# Mutating a minibinder against a Vibrio NIPSNAP domain-containing protein

The target was a NIPSNAP domain-containing protein from Vibrio.

Target sequence: MEVIMLYRIDPEKDLMFAREFLDKPLGSPSPGLSRVLNRMRYDPTGHQLFILTKVPFKEFVLVEMPPEREKPLVYMEEFQFSSIEEAEVELFKMRWKALTGKDLEAQLSE

Starting binder: MEEILKELFKELIDQIEYLIELGASPKNIIEVLKIFYKAFMELVKDNKKLKEKLEEFFSKLFDYYENQ

Backbone model:
Amino acid sequence: MEVIMLYRIDPEKDLMFAREFLDKPLGSPSPGLSRVLNRMRYDPTGHQLFILTKVPFKEFVLVEMPPEREKPLVYMEEFQFSSIEEAEVELFKMRWKALTGKDLEAQLSE
Amino acid sequence: MEEILKELFKELIDQIEYLIELGASPKNIIEVLKIFYKAFMELVKDNKKLKEKLEEFFSKLFDYYENQ
Repeated sequence: MEVIMLYRIDPEKDLMFAREFLDKPLGSPSPGLSRVLNRMRYDPTGHQLFILTKVPFKEFVLVEMPPEREKPLVYMEEFQFSSIEEAEVELFKMRWKALTGKDLEAQLSE
Repeated sequence: MEEILKELFKELIDQIEYLIELGASPKNIIEVLKIFYKAFMELVKDNKKLKEKLEEFFSKLFDYYENQ
């Protein structure tokens, strides 16, 4: 699985897809949003961030998977949410800022 | 109960498929399976027949990933 398409997220042109995501985080993404989401899932360091259900329907937490196969999952206890939608939105905002340098909420307030 | 159980199964399947997509090790997958196992057992704690079926289901999953 080494096909890496390093799409560079454009915080101005792709803002419409960020809006699409925030409108329906659990919906079926358009091709443009899919491209953004696929880029966001790739971390060149090999660390991968995802949302884990800790308590069904009540508690969701961010978890980091280290690139080393023998290392355990790292639970980011400071990032806990009461709904999966809330968790997905926060993860998207974090990745947006990490990849574009822009604060998504600030951009949407303009 | 039945709707909640279906939703928990969907979350389990989605989580496992996502972990596989990310290239997660069998050890990492087992860690996540243990969390879902506890959630399922709590959900069905008062239904002995269903609890036994789910125990068998998870036992097979644990065996599969432990042998990877």

All structures and changes in binding described here were predictions, not measurements.

## Trial 1: I13L

Following I13L, predicted binding was essentially unaltered, and the starting design remained the current lead. Neither isoleucine nor leucine at this helix 1 position kept in contact with the target.

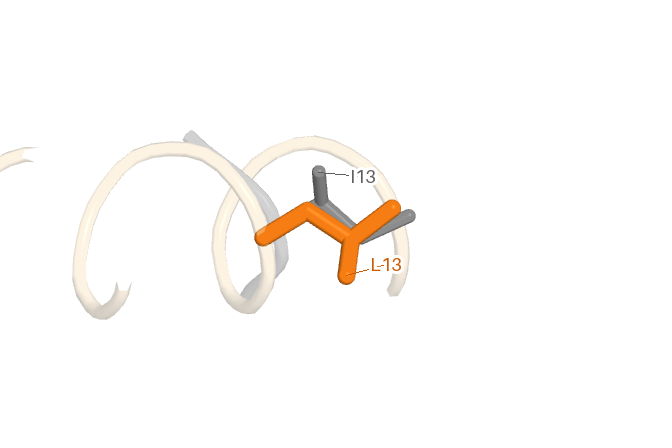
I13L, with the old side chain gray and the new one orange; target residues, blue elsewhere, are too distant to appear. Only one of the repeated predictions is pictured each time, with dashes for its possible hydrogen bonds; some don't hold up in repeat predictions, and the text doesn't count them.

## Trial 2: L8F and L12Y

The binder carrying L8F and L12Y outperformed the current lead in predicted binding, and both mutations were kept. In helix 1, F8 lay against target P56, as leucine had. L12 had made no lasting contact, whereas Y12 reached target P56 and hydrogen-bonded to the backbone of target K54. Aromatic rings suit proline's flat face, which may explain the gain, though neither mutation was tested alone.

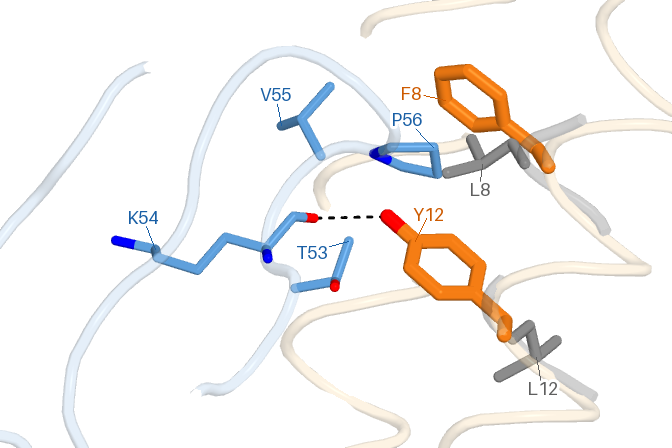
L8F and L12Y beside target T53, K54, V55 and P56, with the old binder overlaid on the new pose.

## Trial 3: E11D and Y12K

Per the model, E11D with Y12K probably impaired recognition of the target. The shorter D11 lost glutamate's contact with target P56. K12 hydrogen-bonded to target T53 but gave up tyrosine's contacts with target K54 and P56, so the pair may have left that proline poorly covered.

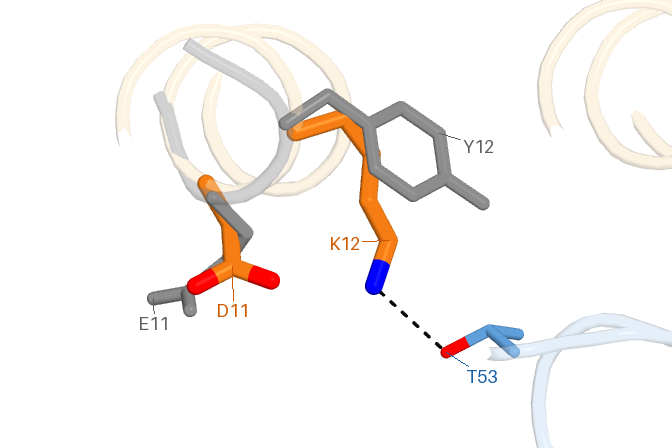
E11D and Y12K near target T53, with the old binder overlaid on the new pose.

## Trial 4: Q15F

The Q15F variant, built from the current lead, was predicted to be a far weaker binder. Q15, in helix 1, had hydrogen-bonded to the target backbone at I51 and T53 and rested against target L52. Phenylalanine cannot form those bonds, a likely cause, although the variant could not be placed reliably on the target.

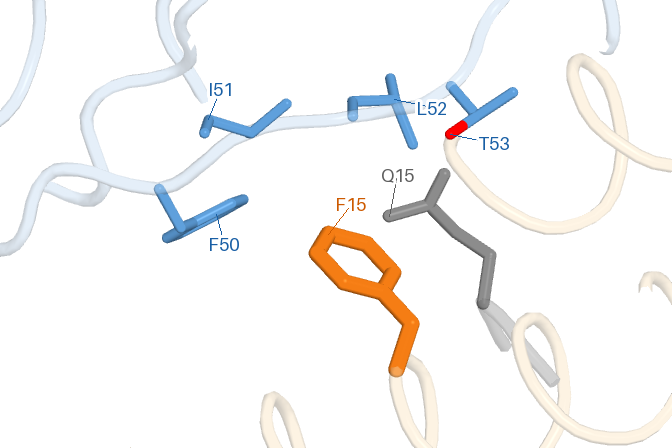
Q15F with target F50, I51, L52 and T53.

## Trial 5: L22S

Following L22S, computed binding was reduced. At the end of helix 1, leucine had nestled among target Q48, F50 and M65, while serine reached only M65. A small polar side chain probably covered this largely nonpolar patch poorly.

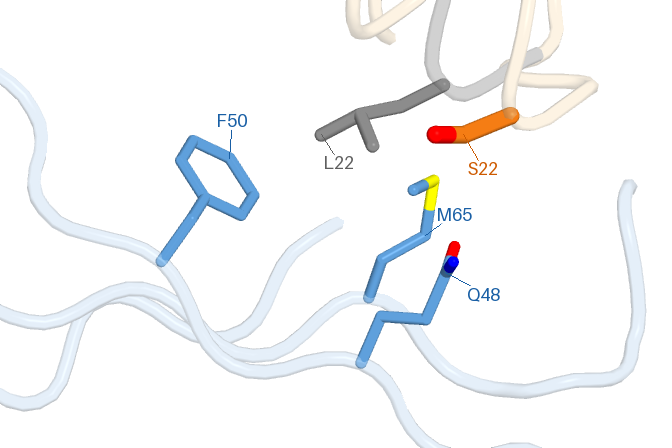
L22S beside target Q48, F50 and M65.

## Trial 6: E11Y

With E11Y, the binder underperformed the current lead in modelled binding. Tyrosine leaned on target T53 instead of P56, and the binder's neighbouring Y12 lost its bond to the target K54 backbone. The added ring may have disturbed that arrangement.

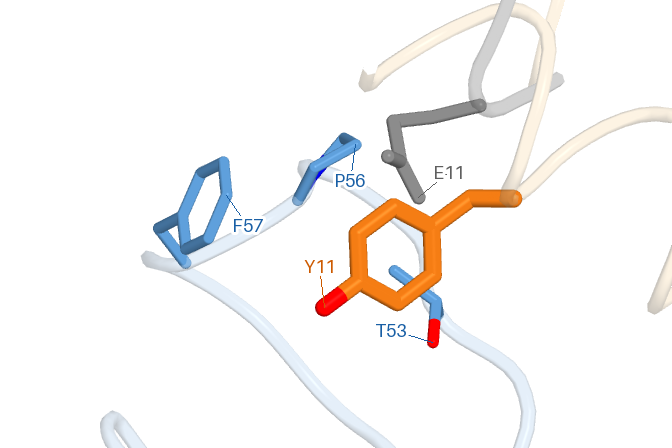
E11Y near target T53, P56 and F57.

## Trial 7: L22F and F36M

According to the model, L22F with F36M probably weakened recognition. F22 reached target Y42 but lost F50, while M36, in helix 2, traded a marginal contact with target T53 for packing against L52. The binder's Y12 also lost its hold on target K54 and P56, so the new contacts may have come at the cost of more useful ones.

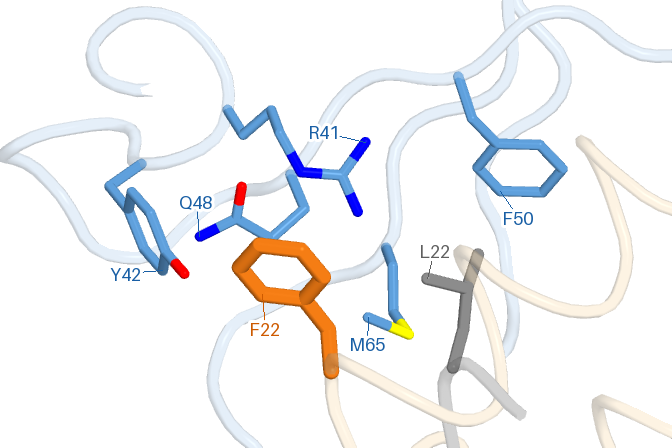
L22F among target R41, Y42, Q48, F50 and M65.

## Trial 8: A39T

The A39T variant was the stronger binder in the prediction and became the current lead. Alanine, in helix 2, had only grazed target K54 and V55. Threonine hydrogen-bonded to the backbone of the former and settled against the latter. Its hydroxyl and methyl groups apparently suited this half polar, half nonpolar site.

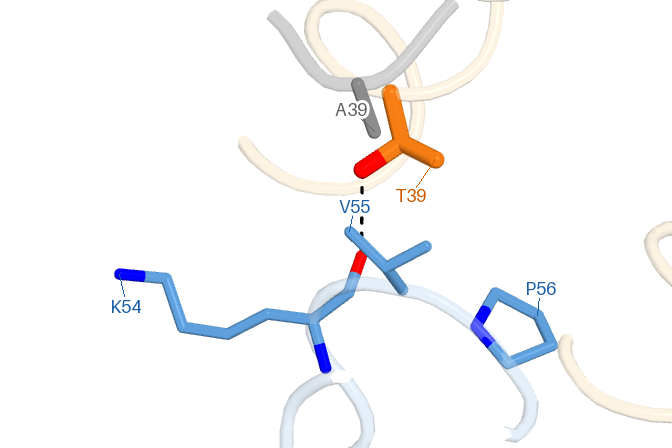
A39T beside target K54, V55 and P56.

## Trial 9: E11A and L19Y

Following E11A and L19Y, predicted binding was sharply reduced. A11 lost glutamate's contacts with target P56 and F57. Y19 kept leucine's contact with target F50, added L52 and bonded to the I51 backbone, but the binder's Q15 lost those last two partners. Tyrosine may have displaced glutamine, though E11A could also have contributed.

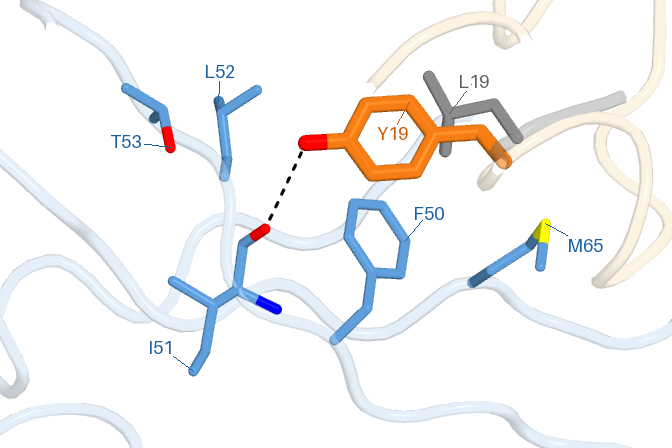
L19Y with target F50, I51, L52, T53 and M65.

## Trial 10: A24V and K27N

Carrying A24V and K27N, the binder fell short of the current lead in computed binding. In the loop between the helices, V24 met target M65 as alanine had, and N27 stayed as marginal to target E70 as lysine. Nearby contacts shifted both ways, leaving no clear explanation.

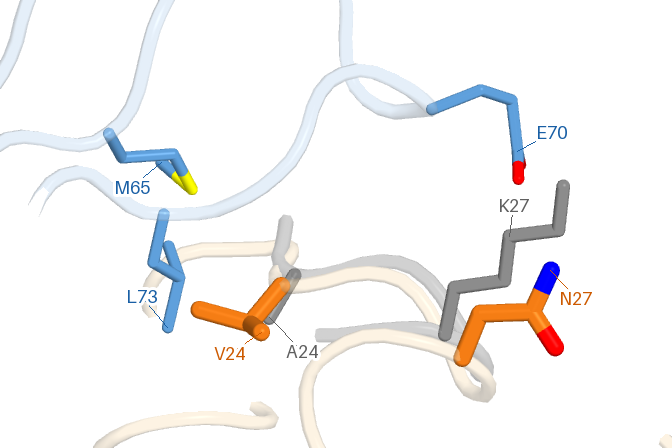
A24V and K27N near target M65, E70 and L73.

## Trial 11: L22S

Per the model, L22S, now tried in the presence of T39, probably impaired recognition again. Serine retained only target M65, losing the contacts with Q48 and F50, including a hydrogen bond from the binder's backbone to Q48. The repeat supported a role for leucine's nonpolar bulk.

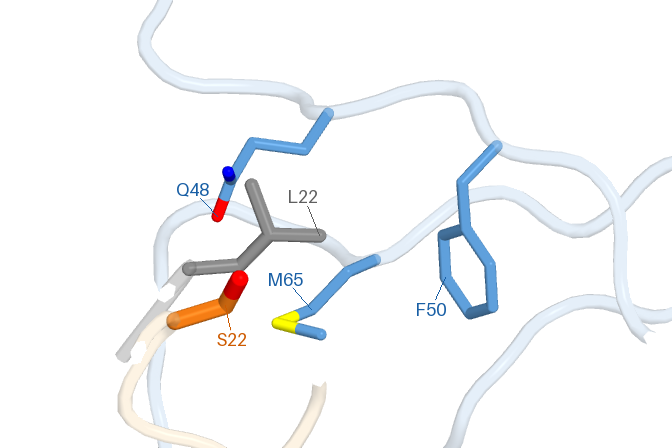
L22S with target Q48, F50 and M65.

## Trial 12: L19H and E31D

The variant with L19H and E31D was predicted to be far weaker, and its placement was uncertain. L19 had covered target F50. E31, in helix 2, had lain along target P72 and L73, hydrogen-bonding to the L73 backbone and to Y75. Histidine's polarity, aspartate's shorter reach or both may have been responsible.

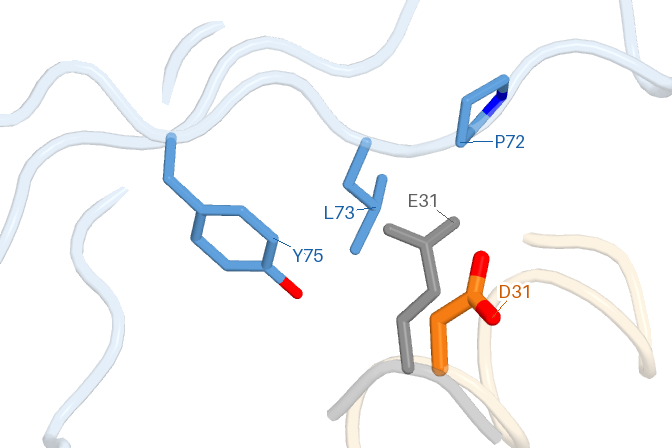
E31D beside target P72, L73 and Y75.

## Trial 13: G23Y and N28V

Following G23Y and N28V, modelled binding dropped steeply. The backbone of loop residue Y23 gained a hydrogen bond to target R69. V28 still touched target L73 but lacked asparagine's bond to the K71 backbone. Losing that bond, or glycine's flexibility in the loop, could account for the drop.

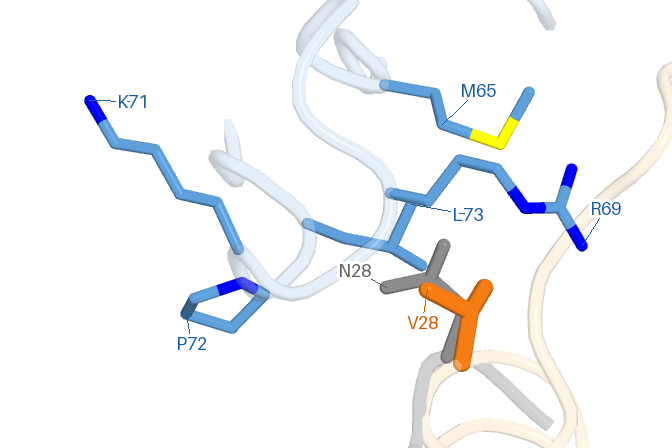
N28V with target M65, R69, K71, P72 and L73.

## Trial 14: Q15S

The binder carrying Q15S fell far below the current lead in predicted binding. Serine kept none of glutamine's contacts with target I51, L52 and T53. Together with Q15F, this suggested that the position needed both reach and hydrogen-bonding groups.

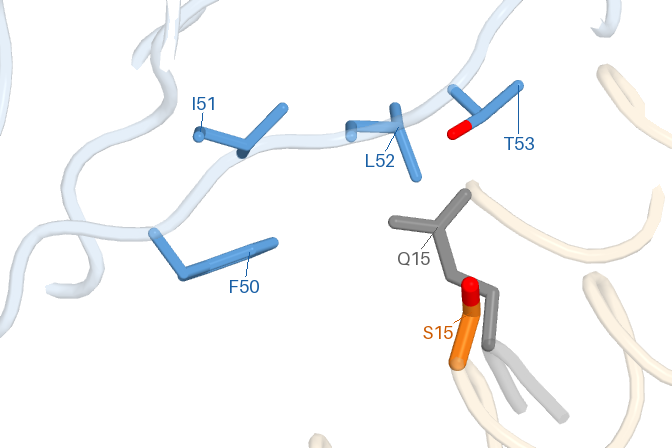
Q15S near target F50, I51, L52 and T53.

## Trial 15: F8I

In the model, F8I probably impaired recognition severely. Isoleucine still touched target P56 and F57, but the binder's E7 lost target F57 and its E11 lost target P56. A branched side chain may have fitted this target loop less well than a flat ring.

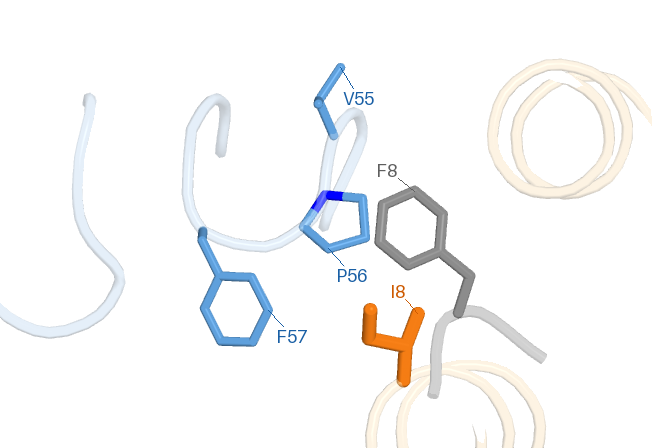
F8I beside target V55, P56 and F57.

## Trial 16: K27R and F36S

The variant with K27R and F36S was computed to be a much weaker binder, with no dependable placement. K27 had only skimmed target E70, as F36 had target L52 and T53, so direct contacts explained little. Removing the large F36 side chain may have loosened the binder's own core.

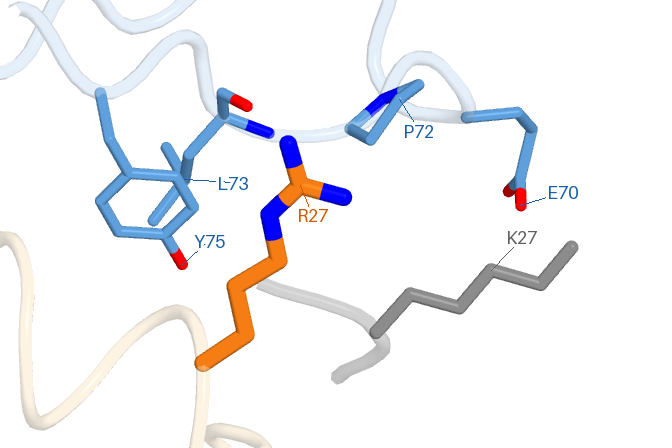
K27R near target E70, P72, L73 and Y75, with the variant overlaid on the earlier design's pose.

## Trial 17: S25Q

Following S25Q, predicted binding was reduced. The loop serine had hydrogen-bonded to the backbone of target R69, whereas glutamine bonded to its side chain. The binder's N28 also lost its bond to the target K71 backbone, hinting that the shorter residue seated the loop better.

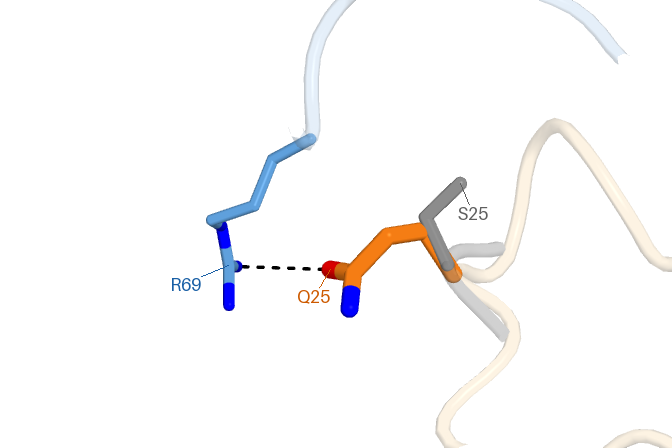
S25Q beside target R69.

## Trial 18: F36Y

With F36Y, the binder roughly matched the current lead in modelled binding, and the mutation was not kept. Both rings only brushed target L52 and T53, and the added hydroxyl found no partner on the target.

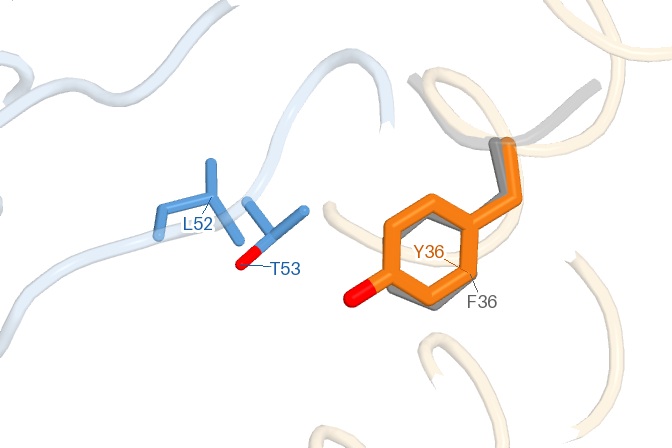
F36Y near target L52 and T53.

## Trial 19: F40I

Per the model, F40I probably enhanced recognition, and it was retained. Neither side chain at this helix 2 position made sustained contact with the target, so the contacts did not explain the gain.

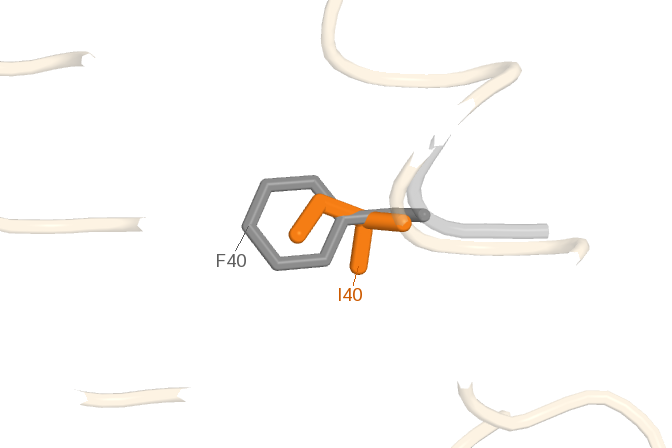
F40I, with no target residue near enough to be drawn.

## The design with L8F, L12Y, A39T and F40I

The best design carried these four mutations and was predicted to bind far better than the starting binder, with a confidently modelled interface.

Final binder: MEEILKEFFKEYIDQIEYLIELGASPKNIIEVLKIFYKTIMELVKDNKKLKEKLEEFFSKLFDYYENQ

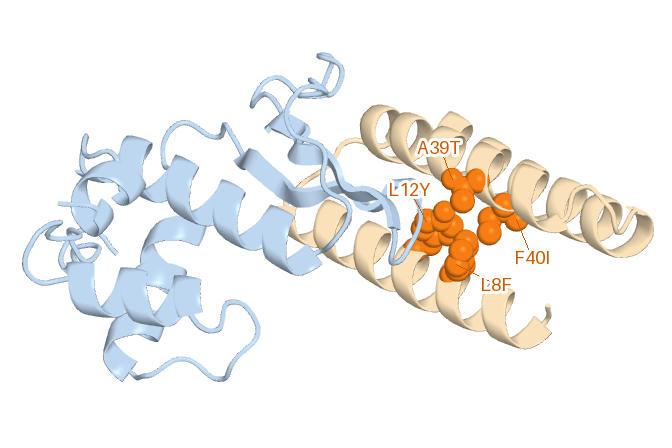
The final complex, with the target pale blue, the binder pale orange and the mutated side chains as orange spheres.

## What this target wants from a binder

The predictions favored side chains able to hydrogen-bond to the target's backbone. The binder's Q15 reached target I51 and T53, and its Y12 and T39 both reached target K54. Its S25, N28 and E31 met target R69, K71 and L73, respectively. Length seemed to matter alongside polarity, with glutamine preferred over serine at position 15 and the reverse at 25.

Around those bonds, the predictions favored aromatic rings at binder positions 8 and 12 against target P56, glutamate at 11 along target P56 and F57, and leucines at 19 and 22 over target F50. Among binder positions with little or no target contact, they favored an aromatic ring at 36 and isoleucine at 40.

They argued against replacing the binder's Q15, removing the ring at 8, adding one at 11, shrinking L22 or lengthening S25. New contacts were generally not worth having when they disturbed the established hydrogen bonds to the target's backbone.